User: The target is an FxLYD domain-containing protein from Natrinema salifodinae.

Target sequence: MWVRDIRHTHHSTAESYQRVLATVENTRDDEIADVRFSVDFYDGDTEIGSGWTMPPFPGSDEYAEVSIAPTHVDNHDRISRVGVSTTIRVDPLTPLNSGEVAVSDVSADLAAEQLTVSSRVENVSDNQLDRVYIHVNFYDGDELVDWQHDGLSRLAAGDAGEWTVQTSQGVDGSRIEDYKYCVTDQRSD

Starting minibinder: PKTIRRHHLFDGSVLPVRDDLPPGYEVTVDVEDEIDGTVTVDVDVKRLDGSPPDPEYSPNSVTIERQ

Computed backbone of the complex, before any changes:
Amino acid sequence: MWVRDIRHTHHSTAESYQRVLATVENTRDDEIADVRFSVDFYDGDTEIGSGWTMPPFPGSDEYAEVSIAPTHVDNHDRISRVGVSTTIRVDPLTPLNSGEVAVSDVSADLAAEQLTVSSRVENVSDNQLDRVYIHVNFYDGDELVDWQHDGLSRLAAGDAGEWTVQTSQGVDGSRIEDYKYCVTDQRSD
Amino acid sequence: PKTIRRHHLFDGSVLPVRDDLPPGYEVTVDVEDEIDGTVTVDVDVKRLDGSPPDPEYSPNSVTIERQ
């Protein structure tokens, strides 16, 4: 995993603000890493703002452009020091197998620059599934543009549920070329 | 008038992130950038179960003078 091209920008307008921009890239061959990218903003030794993001990377050479602005900072000109913390956990998700779930009716719909993805998930096992998580990654080529999740609770044996996710506000859904999903009993947060 | 300044902390080629860590490991890379000052990079490696990491994954720290 690399965090590269880390840069700090300052915009002077009617209200001054700053942010940290970076490219986060999965350089591993084929493993998902749980990545937390955190930024702390300081006035001397006093932390006055922070932010974080946690992009998932299931594939090799996937990358994300990340942008972190401080929260609750009234005057960004006070910022004199920036701390950037990248935490990488090598802990890939394990999909539920074909003896446990069946996925059907997968659809994707682009409306008003928001991509919506949904499907049906059936519990094909003999037991209740207490938690089913659906993790969806949205791509423009190798760029991870957005990620979303949904969940189903207490899915009884033989029952089915539907999940739906939408790209985040501020993400241009019309640039999405592909998406990937993983149905699991594990949460990646 | 509006002004925009960019300040590069460092490029990814100098970030000491370990790509070779097996499952069950966690690496944290902390970068401290003092504006008009130095950049410090600290690397901490630990196992998720709390046991000590193998010696080959020892943490390190680097201070870089800004030019």

Model: All structures and binding outcomes here come from computational prediction, not from experimental measurement.

User: What does Y25F/E32K do to the binder?

Model: It ranks worse than the starting design. Binder Tyr25 makes a backbone hydrogen bond with target Val90, and Glu32 a salt bridge with target Arg81. Phenylalanine lacks the hydroxyl and lysine reverses the charge, but the variant has no reliable pose to show which matters.

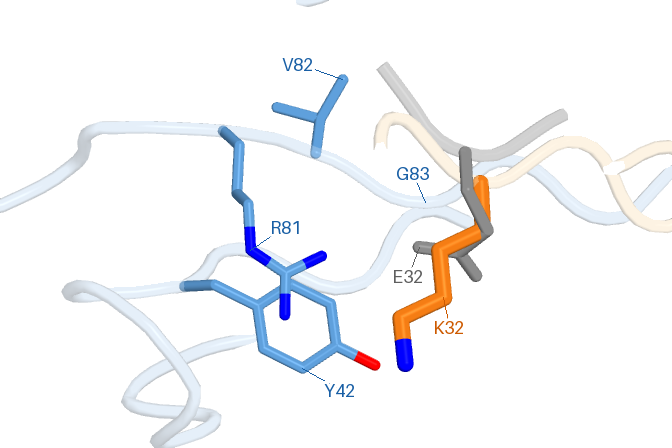
E32K near target Arg81, Val82 and Gly83, with the old side chain gray, the new one orange and target residues blue. These views use one predicted model apiece and draw its polar contacts as dashes; only those that persist from model to model count as bonds in the text.

User: What about S13T/G24T/E26D/I35V?

Model: This ranks far worse, and its placement is uncertain. Originally, binder Ser13 grazes target Trp2, Gly24 bonds to Val90 through the backbone, Glu26 lies against Thr87 and Arg89, and Ile35 against Ser80. Threonine may restrict the backbone where glycine was, and aspartate has less reach, but no substitution is isolated.

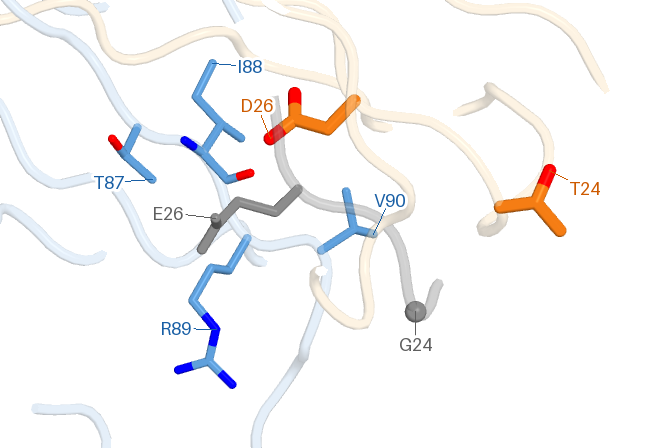
E26D and G24T overlaid on the earlier pose, beside target Thr87, Arg89 and Val90.

User: And R5S/V29L/E32D/L48I?

Model: The set is predicted to be neutral, so the starting design stays. Binder Ser5 loses arginine's side-chain contacts with target His10 but keeps the backbone bond, as Leu29 does with target Thr86. Asp32 preserves the salt bridge to target Arg81, and Ile48 touches target Asp91 as well as Arg89. Preserved strand pairing and charge may explain the tolerance.

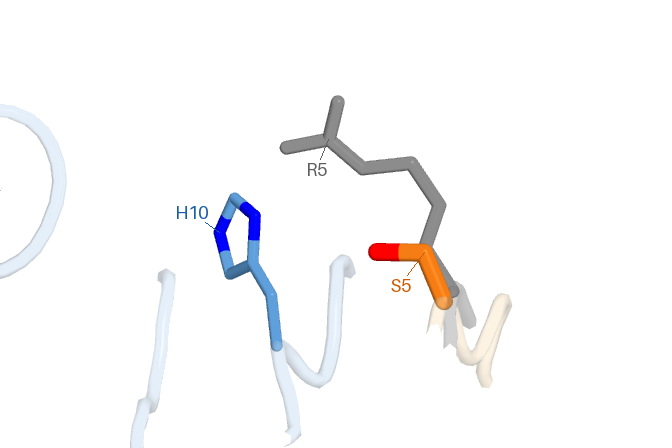
R5S beside target His10.

User: How does L9M/L48A fare?

Model: It is computed to be unfavorable. Both leucines sit in binder loops, Leu9 against target Ile6 and Leu48 against target Arg89. Flexible methionine and small alanine might fit less snugly, though the model cannot place the variant with confidence.

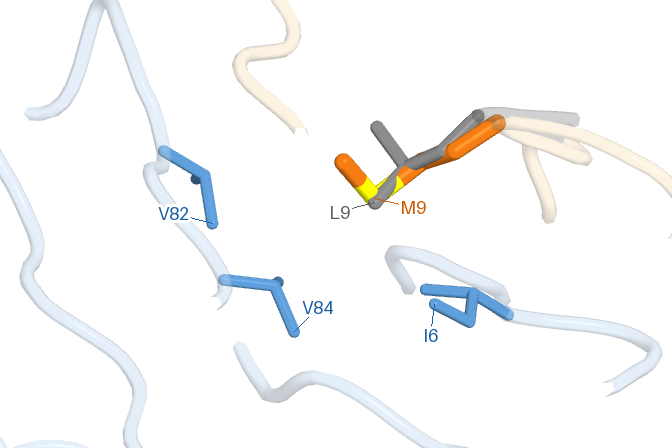
L9M near target Ile6, Val82 and Val84.

User: The next step is H8W/V29D.

Model: That ranks worse, without a dependable pose. Binder His8 rests against target Arg7, where tryptophan would add bulk. Val29 pairs with target Thr86, and aspartate, a poor strand former, could unsettle that pairing.

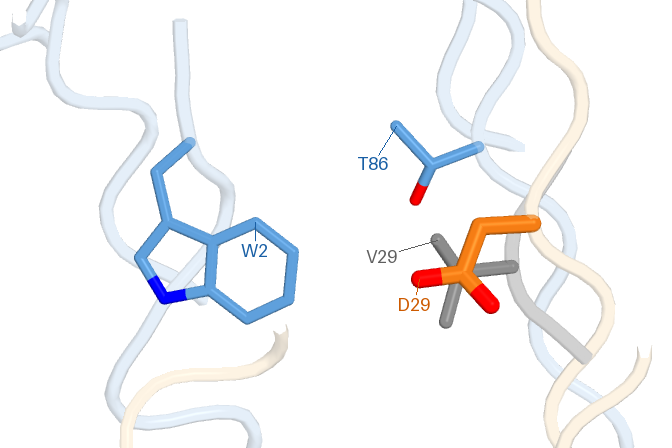
V29D near target Trp2 and Thr86.

User: What happens with R18K/E32K?

Model: It ranks better and becomes the running best. Binder position 18 has no steady target contact before or after, and Lys32 gives up the salt bridge, only brushing target residues 81 to 83. Elsewhere, binder His8 gains a hydrogen bond to target Asp5 and Leu9 reaches target His8 and Val82, while Ile35 stops packing against target Ser80. The new contacts may compensate, but it is unclear how either substitution produces them. E32K also appears in step one, which casts some suspicion on Y25F there.

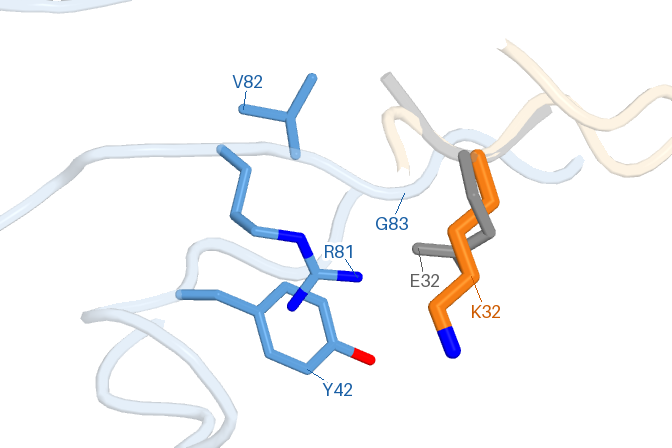
E32K beside target Arg81, Val82 and Gly83.

User: Building on that, what about R5V/H8R/D33E/V62I?

Model: These are predicted to be deleterious. The pose shifts, and binder Val5 pairs with target Met1 instead of His10. Arg8 forms a salt bridge with target Asp5, but Glu33 loses aspartate's backbone bond to target Val82, and position 62 remains off the interface. The lost pairing may outweigh the new charge match.

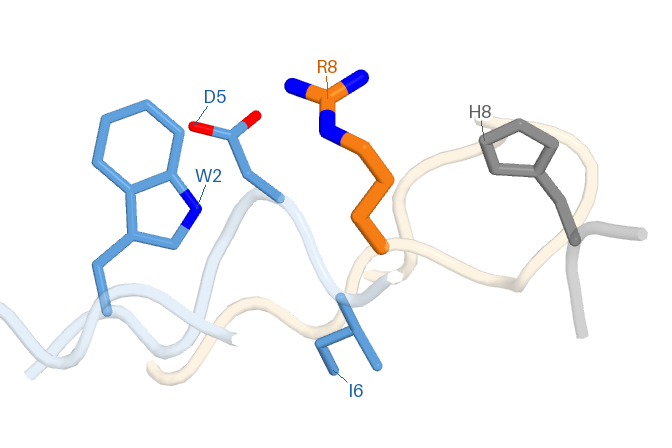
H8R near target Trp2, Asp5 and Ile6, with the old binder overlaid on the new pose.

User: And L9S/Y25F/E26D/L48G?

Model: The variant ranks far worse and has no trustworthy pose. In the running best, binder Leu9 nestles among target Ile6, Arg7, His8 and Val82. Tyr25 pairs with target Val90, Glu26 touches Thr87, and Leu48 meets Arg89 and Asp91. Every side chain shrinks, so lost packing is a plausible cause.

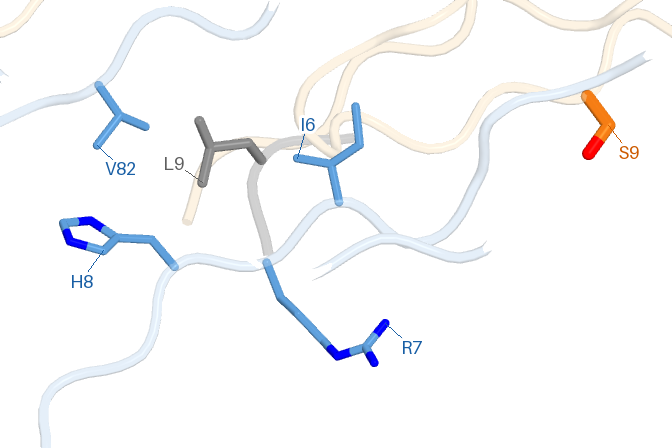
L9S overlaid on the earlier pose, among target Ile6, Arg7, His8 and Val82.

User: What does L9K/F10L/G12A/K32Y give?

Model: It is computed to be unfavorable. Binder Lys9 keeps none of leucine's contacts, and Leu10 merely skims target Val3, whereas phenylalanine had backbone bonds to target Asp5 and Ile6. Ala12 and Tyr32 contribute little contact, and pairing with target His10 and Ser12 disappears. A charge at position 9 may suit its partly hydrophobic surroundings poorly.

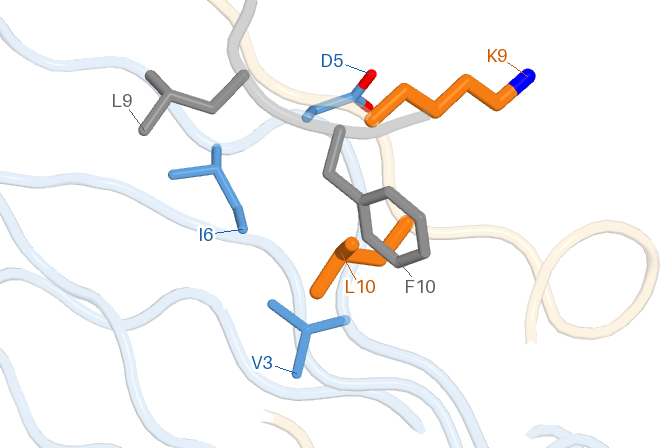
F10L and L9K near target Val3, Asp5 and Ile6, with the old binder overlaid on the new pose.

User: How about L21Q/E26F/V29T/E34W?

Model: This is predicted to be strongly deleterious, and the pose is unresolved. Binder Leu21 has a backbone bond to target Arg28, while Glu26 and Val29 meet target Thr87 and Thr86. Tryptophan cannot reproduce Glu34's salt bridge to target Arg81, and losing two acids from a strand flanked by target arginines may hurt.

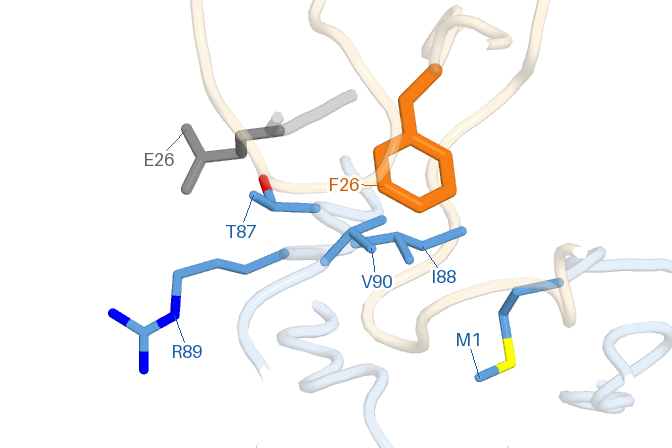
E26F overlaid on the earlier pose, near target Thr87, Ile88 and Arg89.

User: The next step is P16I/K32E.

Model: It ranks worse. Binder Glu32 restores the salt bridge to target Arg81, and Ile16 lightly touches target residues 1 to 3, where proline made no steady contact. However, the pose moves and the binder's first strand loses its contacts with target residues 10 to 12, which may cost more than is gained.

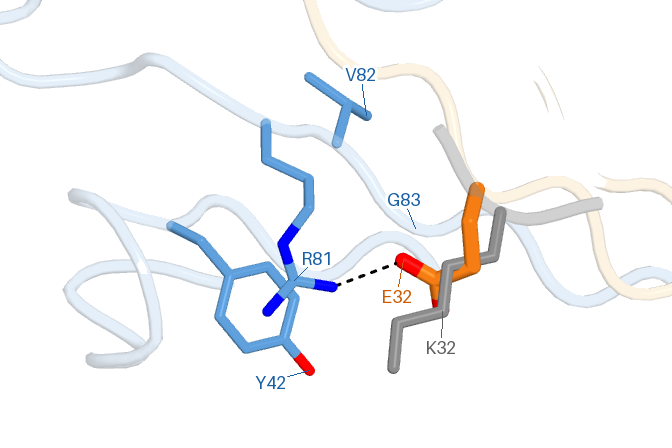
K32E beside target Arg81, Val82 and Gly83.

User: What of F10Y/G12K/D30E/D33N?

Model: It is computed to be highly unfavorable, with no convincing placement. Binder Phe10 lies against target Ile6 and Gly12 skirts target residues 2 to 4, so larger residues could crowd this loop. Asp30 hydrogen-bonds to target Ser85 and Asp33 adjoins Arg81, so added length or lost charge could also matter.

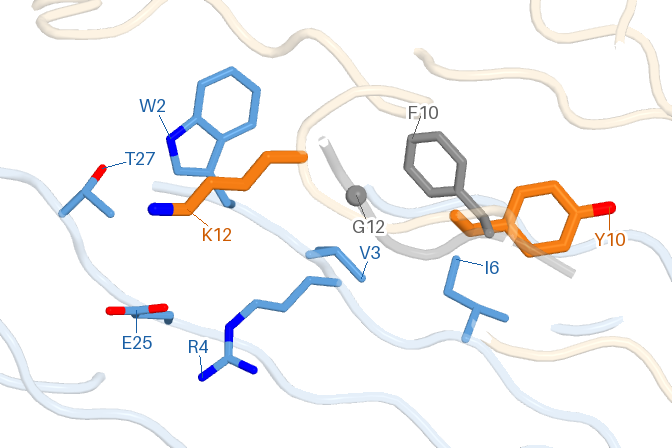
F10Y and G12K overlaid on the earlier pose, near target Trp2, Val3, Arg4 and Ile6.

User: And R6K/E26A?

Model: The pair ranks far worse, and the model settles on no clear arrangement. Binder Arg6 touches target Thr9, and Glu26 touches target Thr87. Lysine keeps the charge while alanine removes both charge and reach, making E26A the likelier cause, though that is an inference.

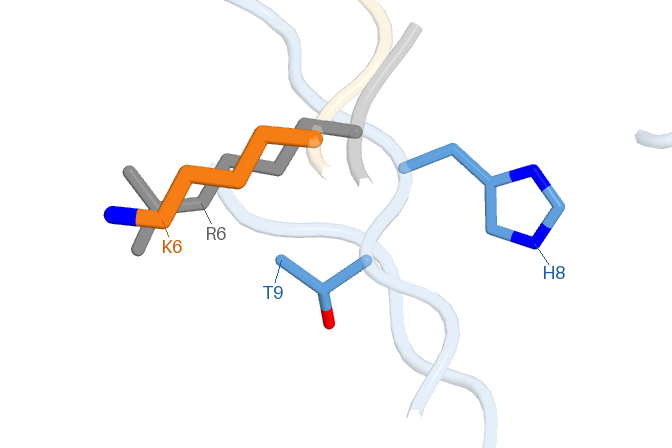
R6K beside target His8 and Thr9.

User: What comes of R5K/L9N/F10V/E26D?

Model: The prediction is strongly deleterious, with an uncertain pose. Binder Arg5 pairs with target His10 through its backbone, which lysine could also do. The other substitutions reduce the hydrophobic surface that Leu9 and Phe10 offer target Ile6 and shorten the acid beside target Thr87, and either might weaken the fit.

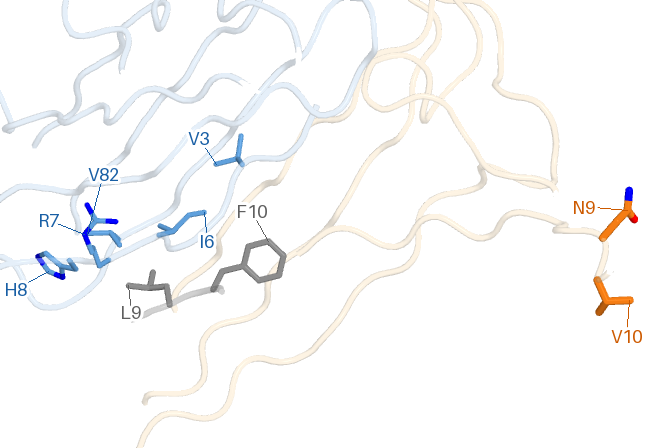
F10V and L9N overlaid on the earlier pose, near target Ile6, Arg7, His8 and Val82.

User: How does I4V/R5F/H8Y/L9V compare?

Model: It ranks worse. The binder's first strand appears to slip by one residue: Val4 takes over Arg5's backbone bond to target His10, and Tyr8 takes over Leu9's bond to target Ile6. Phe5 meets target Thr9, while Val9 hardly reaches target Asp5. This alignment seems to pack the loop less well.

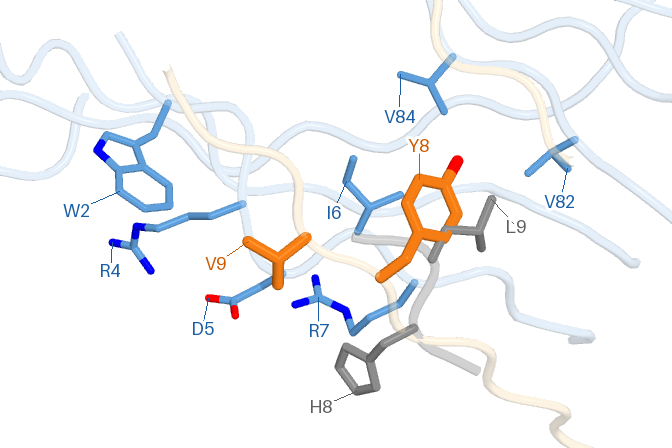
H8Y and L9V near target Asp5, Ile6, Arg7 and Val82.

User: What about R5V/P16I/K32E/R47K?

Model: This ranks far better and becomes the running best. The binder's first strand relocates from target residues 9 to 12 toward the target's N-terminus. Binder Val5 now packs against target Val3, Lys2 and Ile4 make backbone bonds with target Met1, and Glu32 regains target Arg81. Ile16 and Lys47 make no steady target contact.

Since P16I/K32E alone ranks worse, R5V, R47K or both make the difference in this background. Valine suits a strand and a hydrophobic neighbor, so it is the more plausible contributor, but step seven shows that it does not guarantee a gain.

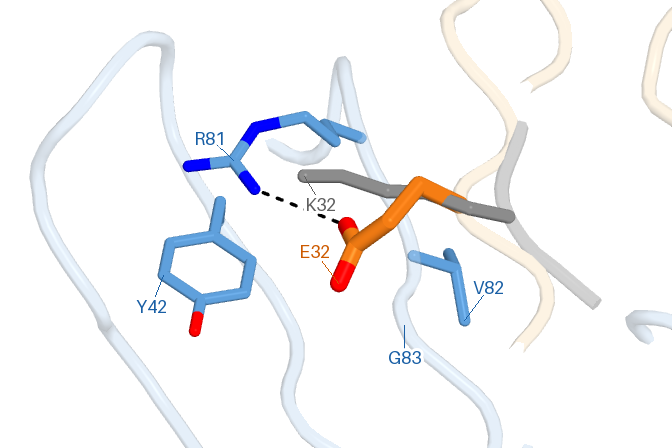
K32E near target Arg81, Val82 and Gly83.

User: And Y25E/E32D on that design?

Model: It is computed to be very unfavorable, and no reliable pose emerges. Binder Tyr25 pairs with target Val90, and Glu32 with target Arg81. Aspartate keeps that salt bridge in step three, so suspicion falls on Y25E. Because tyrosine's target contact is through the backbone, its side chain may instead support the binder's own fold.

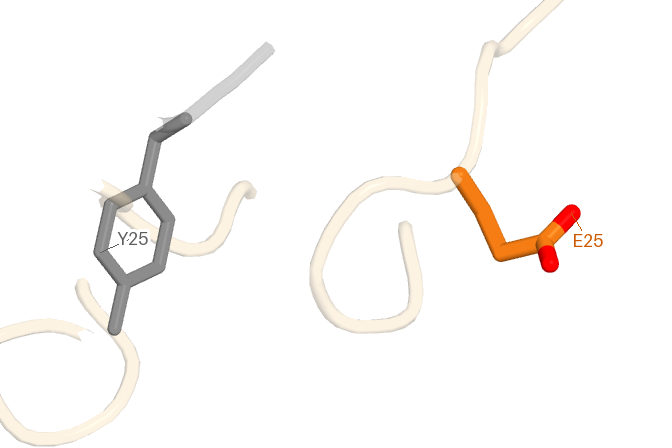
Y25E overlaid on the earlier pose, with no target residue close enough to draw.

User: Which design is best overall, and what does this target want?

Model: The best is the design from step sixteen, which ranks far better than the start and has a confidently predicted interface. It carries R5V/P16I/R18K/R47K, with position 32 back to glutamate.

Final sequence: PKTIVRHHLFDGSVLIVKDDLPPGYEVTVDVEDEIDGTVTVDVDVKKLDGSPPDPEYSPNSVTIERQ

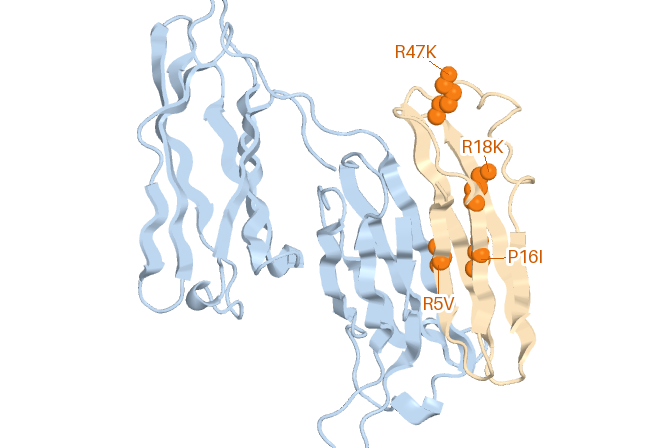
The final complex, with the target pale blue, the binder pale orange and side chains that differ from the start as orange spheres.

The predictions favor a binder that pairs with two target strands. Binder residues 24 to 35 run along target Val90 to Ser80, with backbone bonds from Gly24, Tyr25, Val27, Val29, Val31, Asp33 and Ile35. Residues 2 to 8 follow the target's first strand, with hydrophobic Ile4 and Val5 against target Trp2 and Val3, and His8 hydrogen-bonded to target Asp5.

Around this framework, the best design places binder Asp20 and Glu32 in salt bridges with target Arg28 and Arg81, although the latter bridge is dispensable in step six. Thr28 and Asp30 supply hydrogen bonds to target Thr87 and Ser85, while bulky Phe10 and Leu48 pack near target Val82 and Arg89.

The predictions also favor keeping binder Tyr25, Glu26, Leu9 and Phe10, and avoiding a small residue at position 48. Every variant with such a change ranks worse, though always alongside other substitutions, and Leu9 has no steady target contact in the final pose. Glu26, lying against target Thr87 and Arg89, deserves the most caution, since every variant that replaces it ranks far worse.